# Tuning a minibinder against RRP5

The target was a sequence from the RRP5 homolog (isoform X2) of the Chinese mitten crab, Eriocheir sinensis, and may be a single domain of that protein.

Target sequence: MDFETMLQGSPNSSAVWIQFVSFHLESAEVDKAKAVARRALQVMDAQEEEERLNVWTVLLRLEVLYGGPESVAEAYREALATNDQLKVHLAMAMVYAESENPWRPRGCTSTCPRSSVRS

The site was mostly helical, spanning target residues I18 to Y66 and D84 to E100, with a loop beyond. The binder was a three-helix protein of 64 residues.

Starting design: MRPSPRAVVRDLYRGGRRPQSILSGFSDEALREWALEQLSSPDLSPDAREAYESVLETIERRAR

Computed backbone of the complex, before any changes:
Amino acid sequence: MDFETMLQGSPNSSAVWIQFVSFHLESAEVDKAKAVARRALQVMDAQEEEERLNVWTVLLRLEVLYGGPESVAEAYREALATNDQLKVHLAMAMVYAESENPWRPRGCTSTCPRSSVRS
Amino acid sequence: MRPSPRAVVRDLYRGGRRPQSILSGFSDEALREWALEQLSSPDLSPDAREAYESVLETIERRAR
Repeated sequence: MDFETMLQGSPNSSAVWIQFVSFHLESAEVDKAKAVARRALQVMDAQEEEERLNVWTVLLRLEVLYGGPESVAEAYREALATNDQLKVHLAMAMVYAESENPWRPRGCTSTCPRSSVRS
Repeated sequence: MRPSPRAVVRDLYRGGRRPQSILSGFSDEALREWALEQLSSPDLSPDAREAYESVLETIERRAR
């Protein structure tokens, strides 16, 4: 898939940017996925508040899942500085709420996907 | 334990689009009730607690 061509036509579309992020995640390239998300925030128009917030939410999730406390705090602070505070706090809260269940089926012991990714 | 990046892709489509819908569909009162319910959840991590409390604090600040 040629994401650069798609983005020339739809540079403010969070859906296209998130597909690009997902492409890198499917290849286990977490650092590149984060870089795409940050590039989106540099490219997208500031007035596209909802689209930009969708991308911020993806970046926050990636930092919670794969980053450390410092990178989470920095991304959170940056999001608060450039977006509506309630929406950012809610996005962060929802990232944590979703992290407790949907992708840790090993803890539930019934049908678990392979725990193939470990440090 | 961390999920595989492929497992995260499925959750990204849910998570990356749902915050926008939730924000546009809920009043401050509904968000407050939701956050209070999350705070009563067992096994609540300190980071999650801080995020839920920040939602509540911001709602209270906006009501002033």

All structures and binding effects here were computed, not measured, and may be mistaken.

## 1. D11L

This substitution in binder helix 1 was strongly favored by the calculation and became the running best. The aspartate had only grazed target R61 and P102, and the leucine made no steady contact. Elsewhere, hydrogen bonds appeared from the binder's S4 backbone to target Y66, and from binder Y13 to the target's Q19 backbone. Leucine suits helices better than aspartate and may have steadied this one.

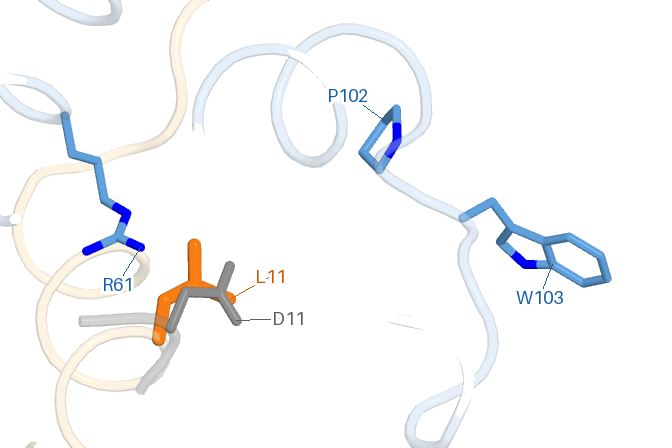
D11L near target R61, P102 and W103, with the old side chain gray, the new one orange and target residues blue. The close-ups each come from a single predicted structure, whose polar contacts are dashed; a bond that most other predictions lack is treated as absent in the text.

## 2. V9L, L44W

The calculation strongly disfavored this pair, and the mutant could not be placed reliably. Binder V9 had rested against target S22 and L25, while loop residue L44 had brushed target E100. Either larger side chain might have crowded the interface.

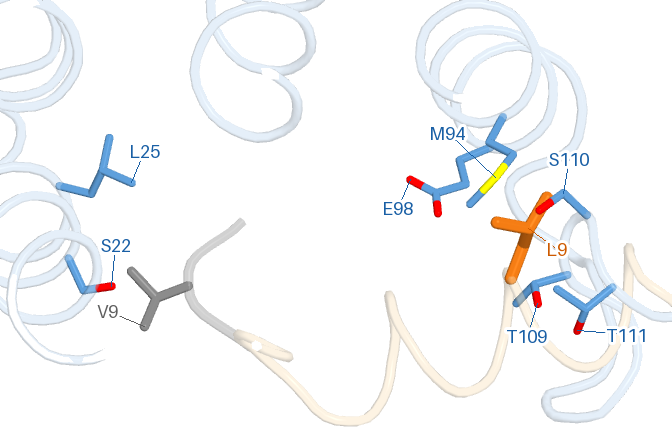
V9L, overlaid on the earlier pose, near target S22 and L25.

## 3. R2K, L12P, W34F, S45A

This mutant was heavily disfavored and had no trustworthy binding mode. Binder R2 had hydrogen-bonded to the backbone of target L65 and Y66, and S45 to target E100. Binder L12 had touched target V58 and R61, and W34 had covered target L90, A93, M94 and P113. Proline inside helix 1 was a plausible culprit, though it was never tested alone.

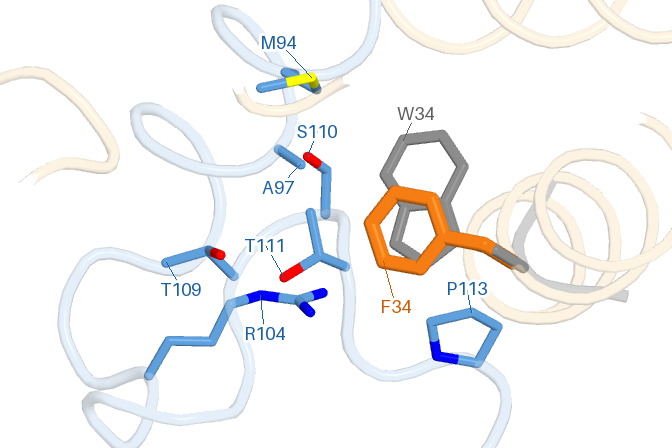
W34F, overlaid on the earlier pose, near target M94, A97 and P113.

## 4. S41D

This single substitution was strongly disfavored, leaving the binder's placement uncertain. The loop serine had made no lasting target contact, so lost contacts did not explain the result.

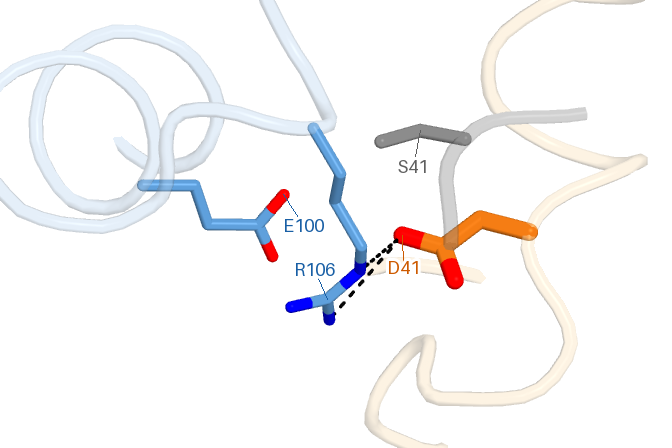
S41D with target E100 and R106.

## 5. S4V, V8L, W34Y, R62I

Together these were sharply disfavored by the calculation, and no dependable complex emerged. Binder S4 and V8 had met the target around Y66, W34 around M94, and R62 at L86. With such scattered changes, the cause could not be singled out.

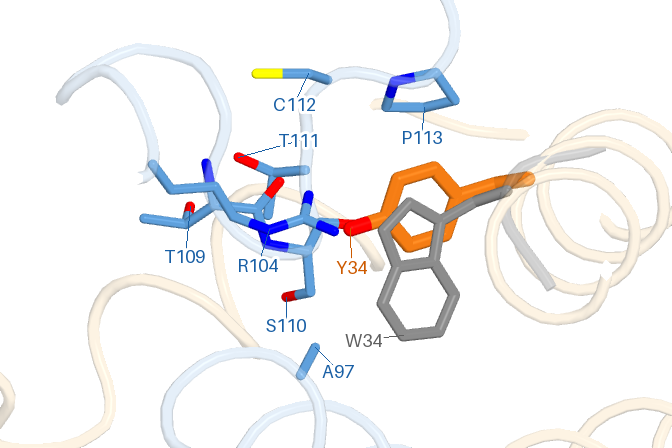
W34Y, overlaid on the earlier pose, near target A97, S110 and P113.

## 6. Q20L, S45A

The calculation strongly disfavored this mutant and could not settle on its position. Binder Q20 had lightly touched target N54, and S45 had hydrogen-bonded to target E100. Neither new side chain could form hydrogen bonds, a possible cost beside these polar partners.

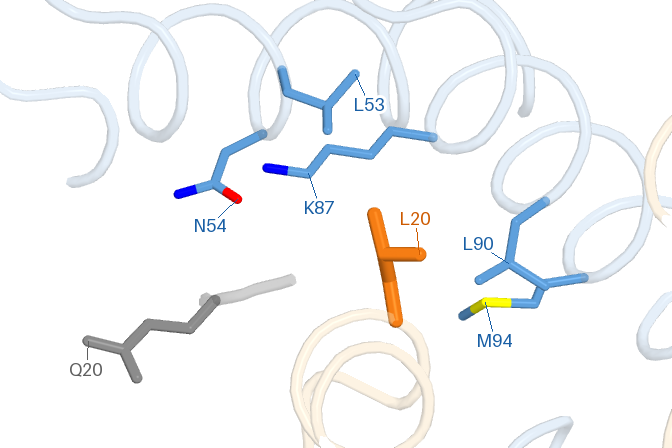
Q20L, overlaid on the earlier pose, near target L53, N54 and K87.

## 7. L12I, A30L

This pair was heavily disfavored, with no reliable docking. Binder L12 had leaned on target V58 and R61, while A30 in helix 2 had skimmed target P113 and R114. Isoleucine's branch near the backbone may have fitted poorly, or the bulk at position 30 may have interfered.

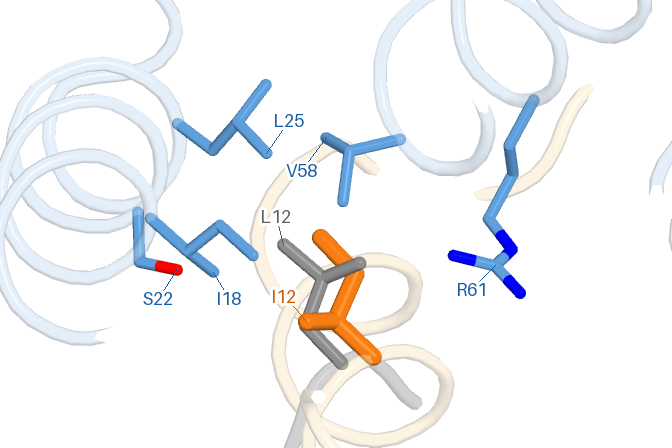
L12I among target L25, V58 and R61.

## 8. L23I, A30V, D47W, Y52V

The calculation disfavored this set by a wide margin and gave no credible arrangement. Binder L23 had lain against target K87 and L90, D47 against target Y96, and Y52 against target A93, with a hydrogen bond to the A97 backbone. Isoleucine and valine are less comfortable in helices, so the substitutions at 23, 30 and 52 may have strained the fold.

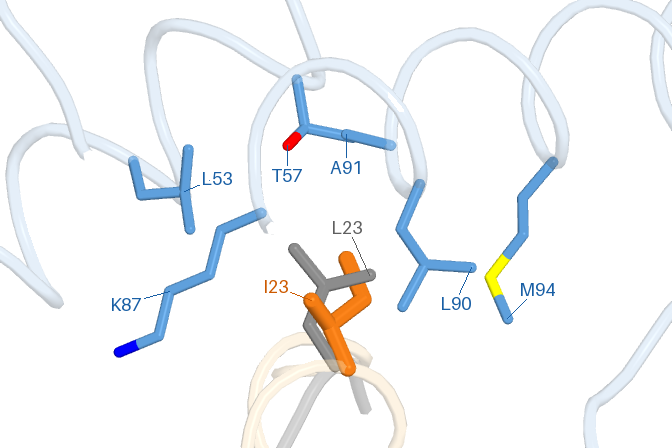
L23I near target K87, L90 and M94.

## 9. S45N

This loop substitution was disfavored. The serine's hydrogen bond to target E100 gave way to a glancing contact. Binder Y13 also lost its bond to the target's Q19 backbone, and binder L23 its contact with target K87. Serine's short hydroxyl probably suited the local geometry better than the longer amide.

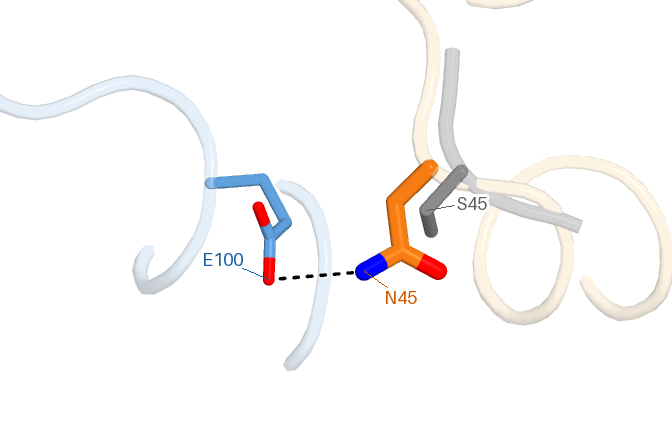
S45N beside target E100.

## 10. L23W, E33W

The double tryptophan mutant was disfavored by the calculation. Binder position 23 kept target L90 but traded K87 for M94, while position 33 had no steady target contact before or after. The binder shifted, bringing its Q20 against target L53 but separating its I22 from target M94 and breaking the Y13 hydrogen bond. Either substitution could have been responsible.

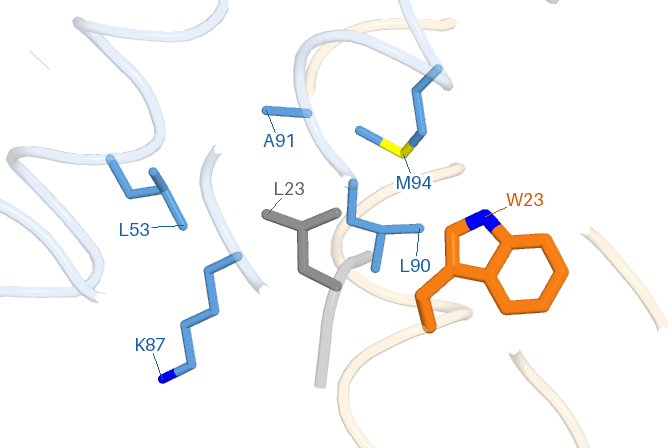
L23W near target K87, L90 and M94.

## 11. L12M, P19L

The calculation strongly favored these helix 1 substitutions, and both entered the running best. Binder position 12 kept target V58 and exchanged R61 for the nonpolar V21 and L25. Binder P19 had touched target I18, whereas leucine reached T57, L90, A91 and M94, bridging both parts of the site.

The binder shifted, gaining a hydrogen bond from its Q20 to target N54 and losing its backbone bonds to target Y66. Fuller hydrophobic packing probably outweighed those losses, though the credit could not be divided between the substitutions.

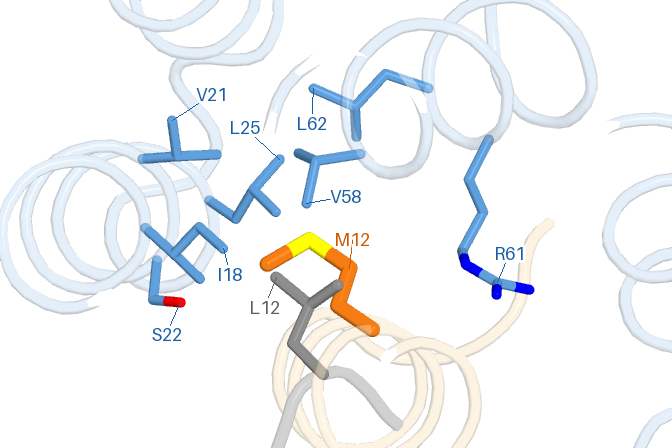
L12M among target V21, L25, V58 and R61.

## 12. P3L, A7E, W34F, Y52F

This mutant was favored and became the running best. Binder position 3 went from grazing target L65 and Y66 to resting on P102, while position 7 still had no steady partner. Binder F34 kept target L90 but gave up M94, and F52 stayed on target A93. Phenylalanine seemed sufficient for these nonpolar surfaces, but no substitution was isolated.

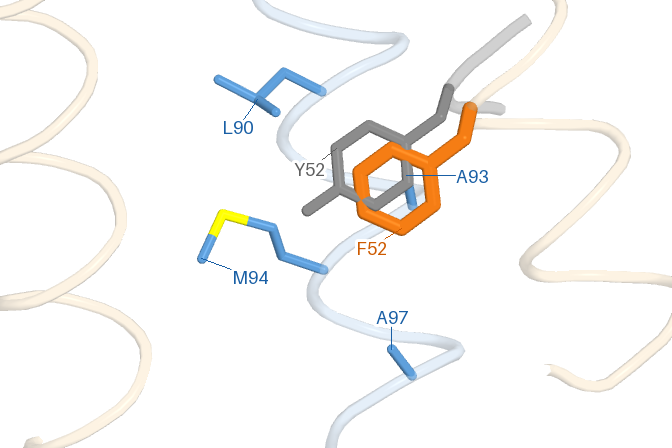
Y52F near target L90, A93, M94 and A97.

## 13. L31E

This helix 2 substitution was strongly disfavored by the calculation. The leucine had touched target L86 and L90, but glutamate kept only L90, and binder V9 also lost target L25. Placing a charge against a greasy patch was the likely cost.

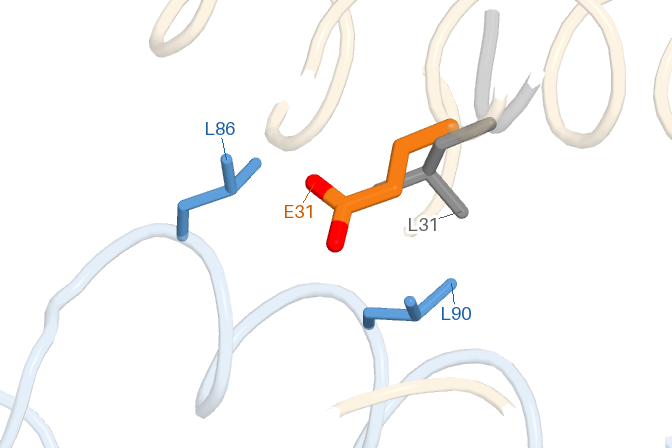
L31E beside target L86 and L90.

## 14. L23W

Tried alone, this substitution was neither favored nor disfavored, and the running best kept its leucine. Tryptophan traded target L90 for L53, stayed against K87 and hydrogen-bonded to its backbone. Binder I22 switched from target M94 to L90, binder F34 did the reverse, and binder F52 gained M94. The gains and losses apparently balanced. Since the background had changed, this did not prove E33W responsible for mutant 10's result.

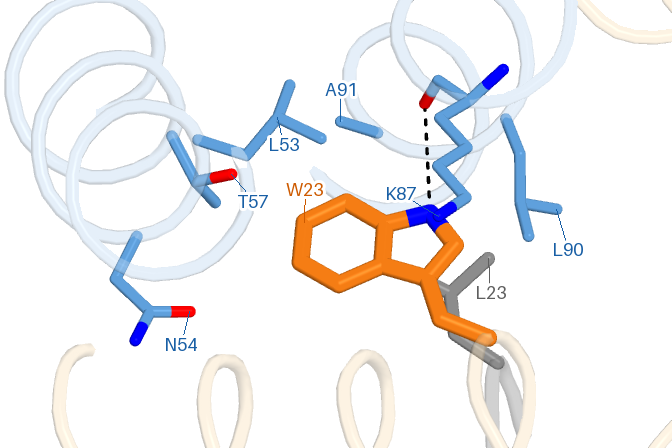
L23W near target L53, K87 and L90.

## 15. S27E, Q38R, F52Y, V55I

The calculation heavily disfavored this combination, and its placement was unreliable. Binder S27 and Q38 had lacked steady target contacts. In helix 3, F52 had met target A93, and V55 had nestled among target L86, H89 and L90. Isoleucine may have overfilled that spot, though the other substitutions could also have contributed.

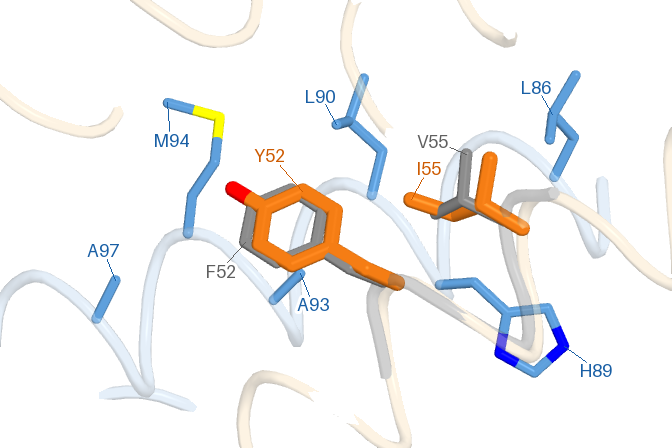
V55I and F52Y near target L86, H89, L90 and A93.

## 16. R14M, F34Y

This pair was disfavored. Binder R14 had brushed target P102 and R106, whereas methionine found no steady partner. Binder position 34 touched target L90 with either ring, so the contacts offered little explanation.

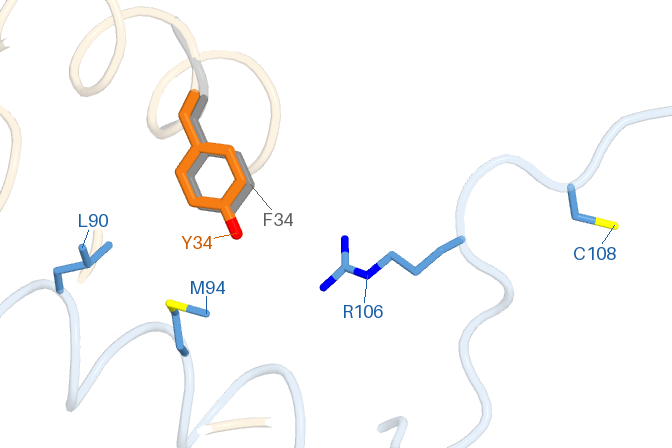
F34Y near target L90, M94 and R106.

## What this target wants

Mutant 12 was the overall best, carrying P3L, A7E, D11L, L12M, P19L, W34F and Y52F. The calculation strongly favored it over the start, and its interface was predicted with confidence.

Final design: MRLSPREVVRLMYRGGRRLQSILSGFSDEALREFALEQLSSPDLSPDAREAFESVLETIERRAR

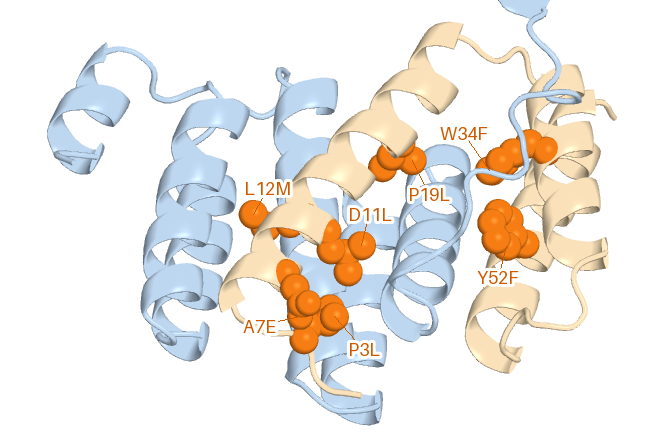
The final complex, with the target pale blue, the binder pale orange and side chains that differ from the start as orange spheres.

The predictions favored a largely hydrophobic face. Binder V8, V9 and M12 covered the target surface formed by L25, V58, L65 and Y66. Binder L19, I22, L23, L31, F34, F52 and V55 covered the patch around target L86, L90, A93 and M94. Methionine at 12 and leucine at 19 were favored as a pair, and leucine was preferred to aspartate at 11, where it ended up against target R61.

Polar partners completed the modelled interface: binder R18 formed a salt bridge with target E98, and binder Q20 and S45 hydrogen-bonded to target N54 and E100, respectively.

The predictions argued against glutamate at binder position 31, aspartate at 41 and asparagine at 45, and showed no benefit from tryptophan at 23. Substitutions disfavored only in groups remained individually unresolved. Overall, they favored nonpolar side chains over the target's leucines and M94, with well-matched polar groups beside them.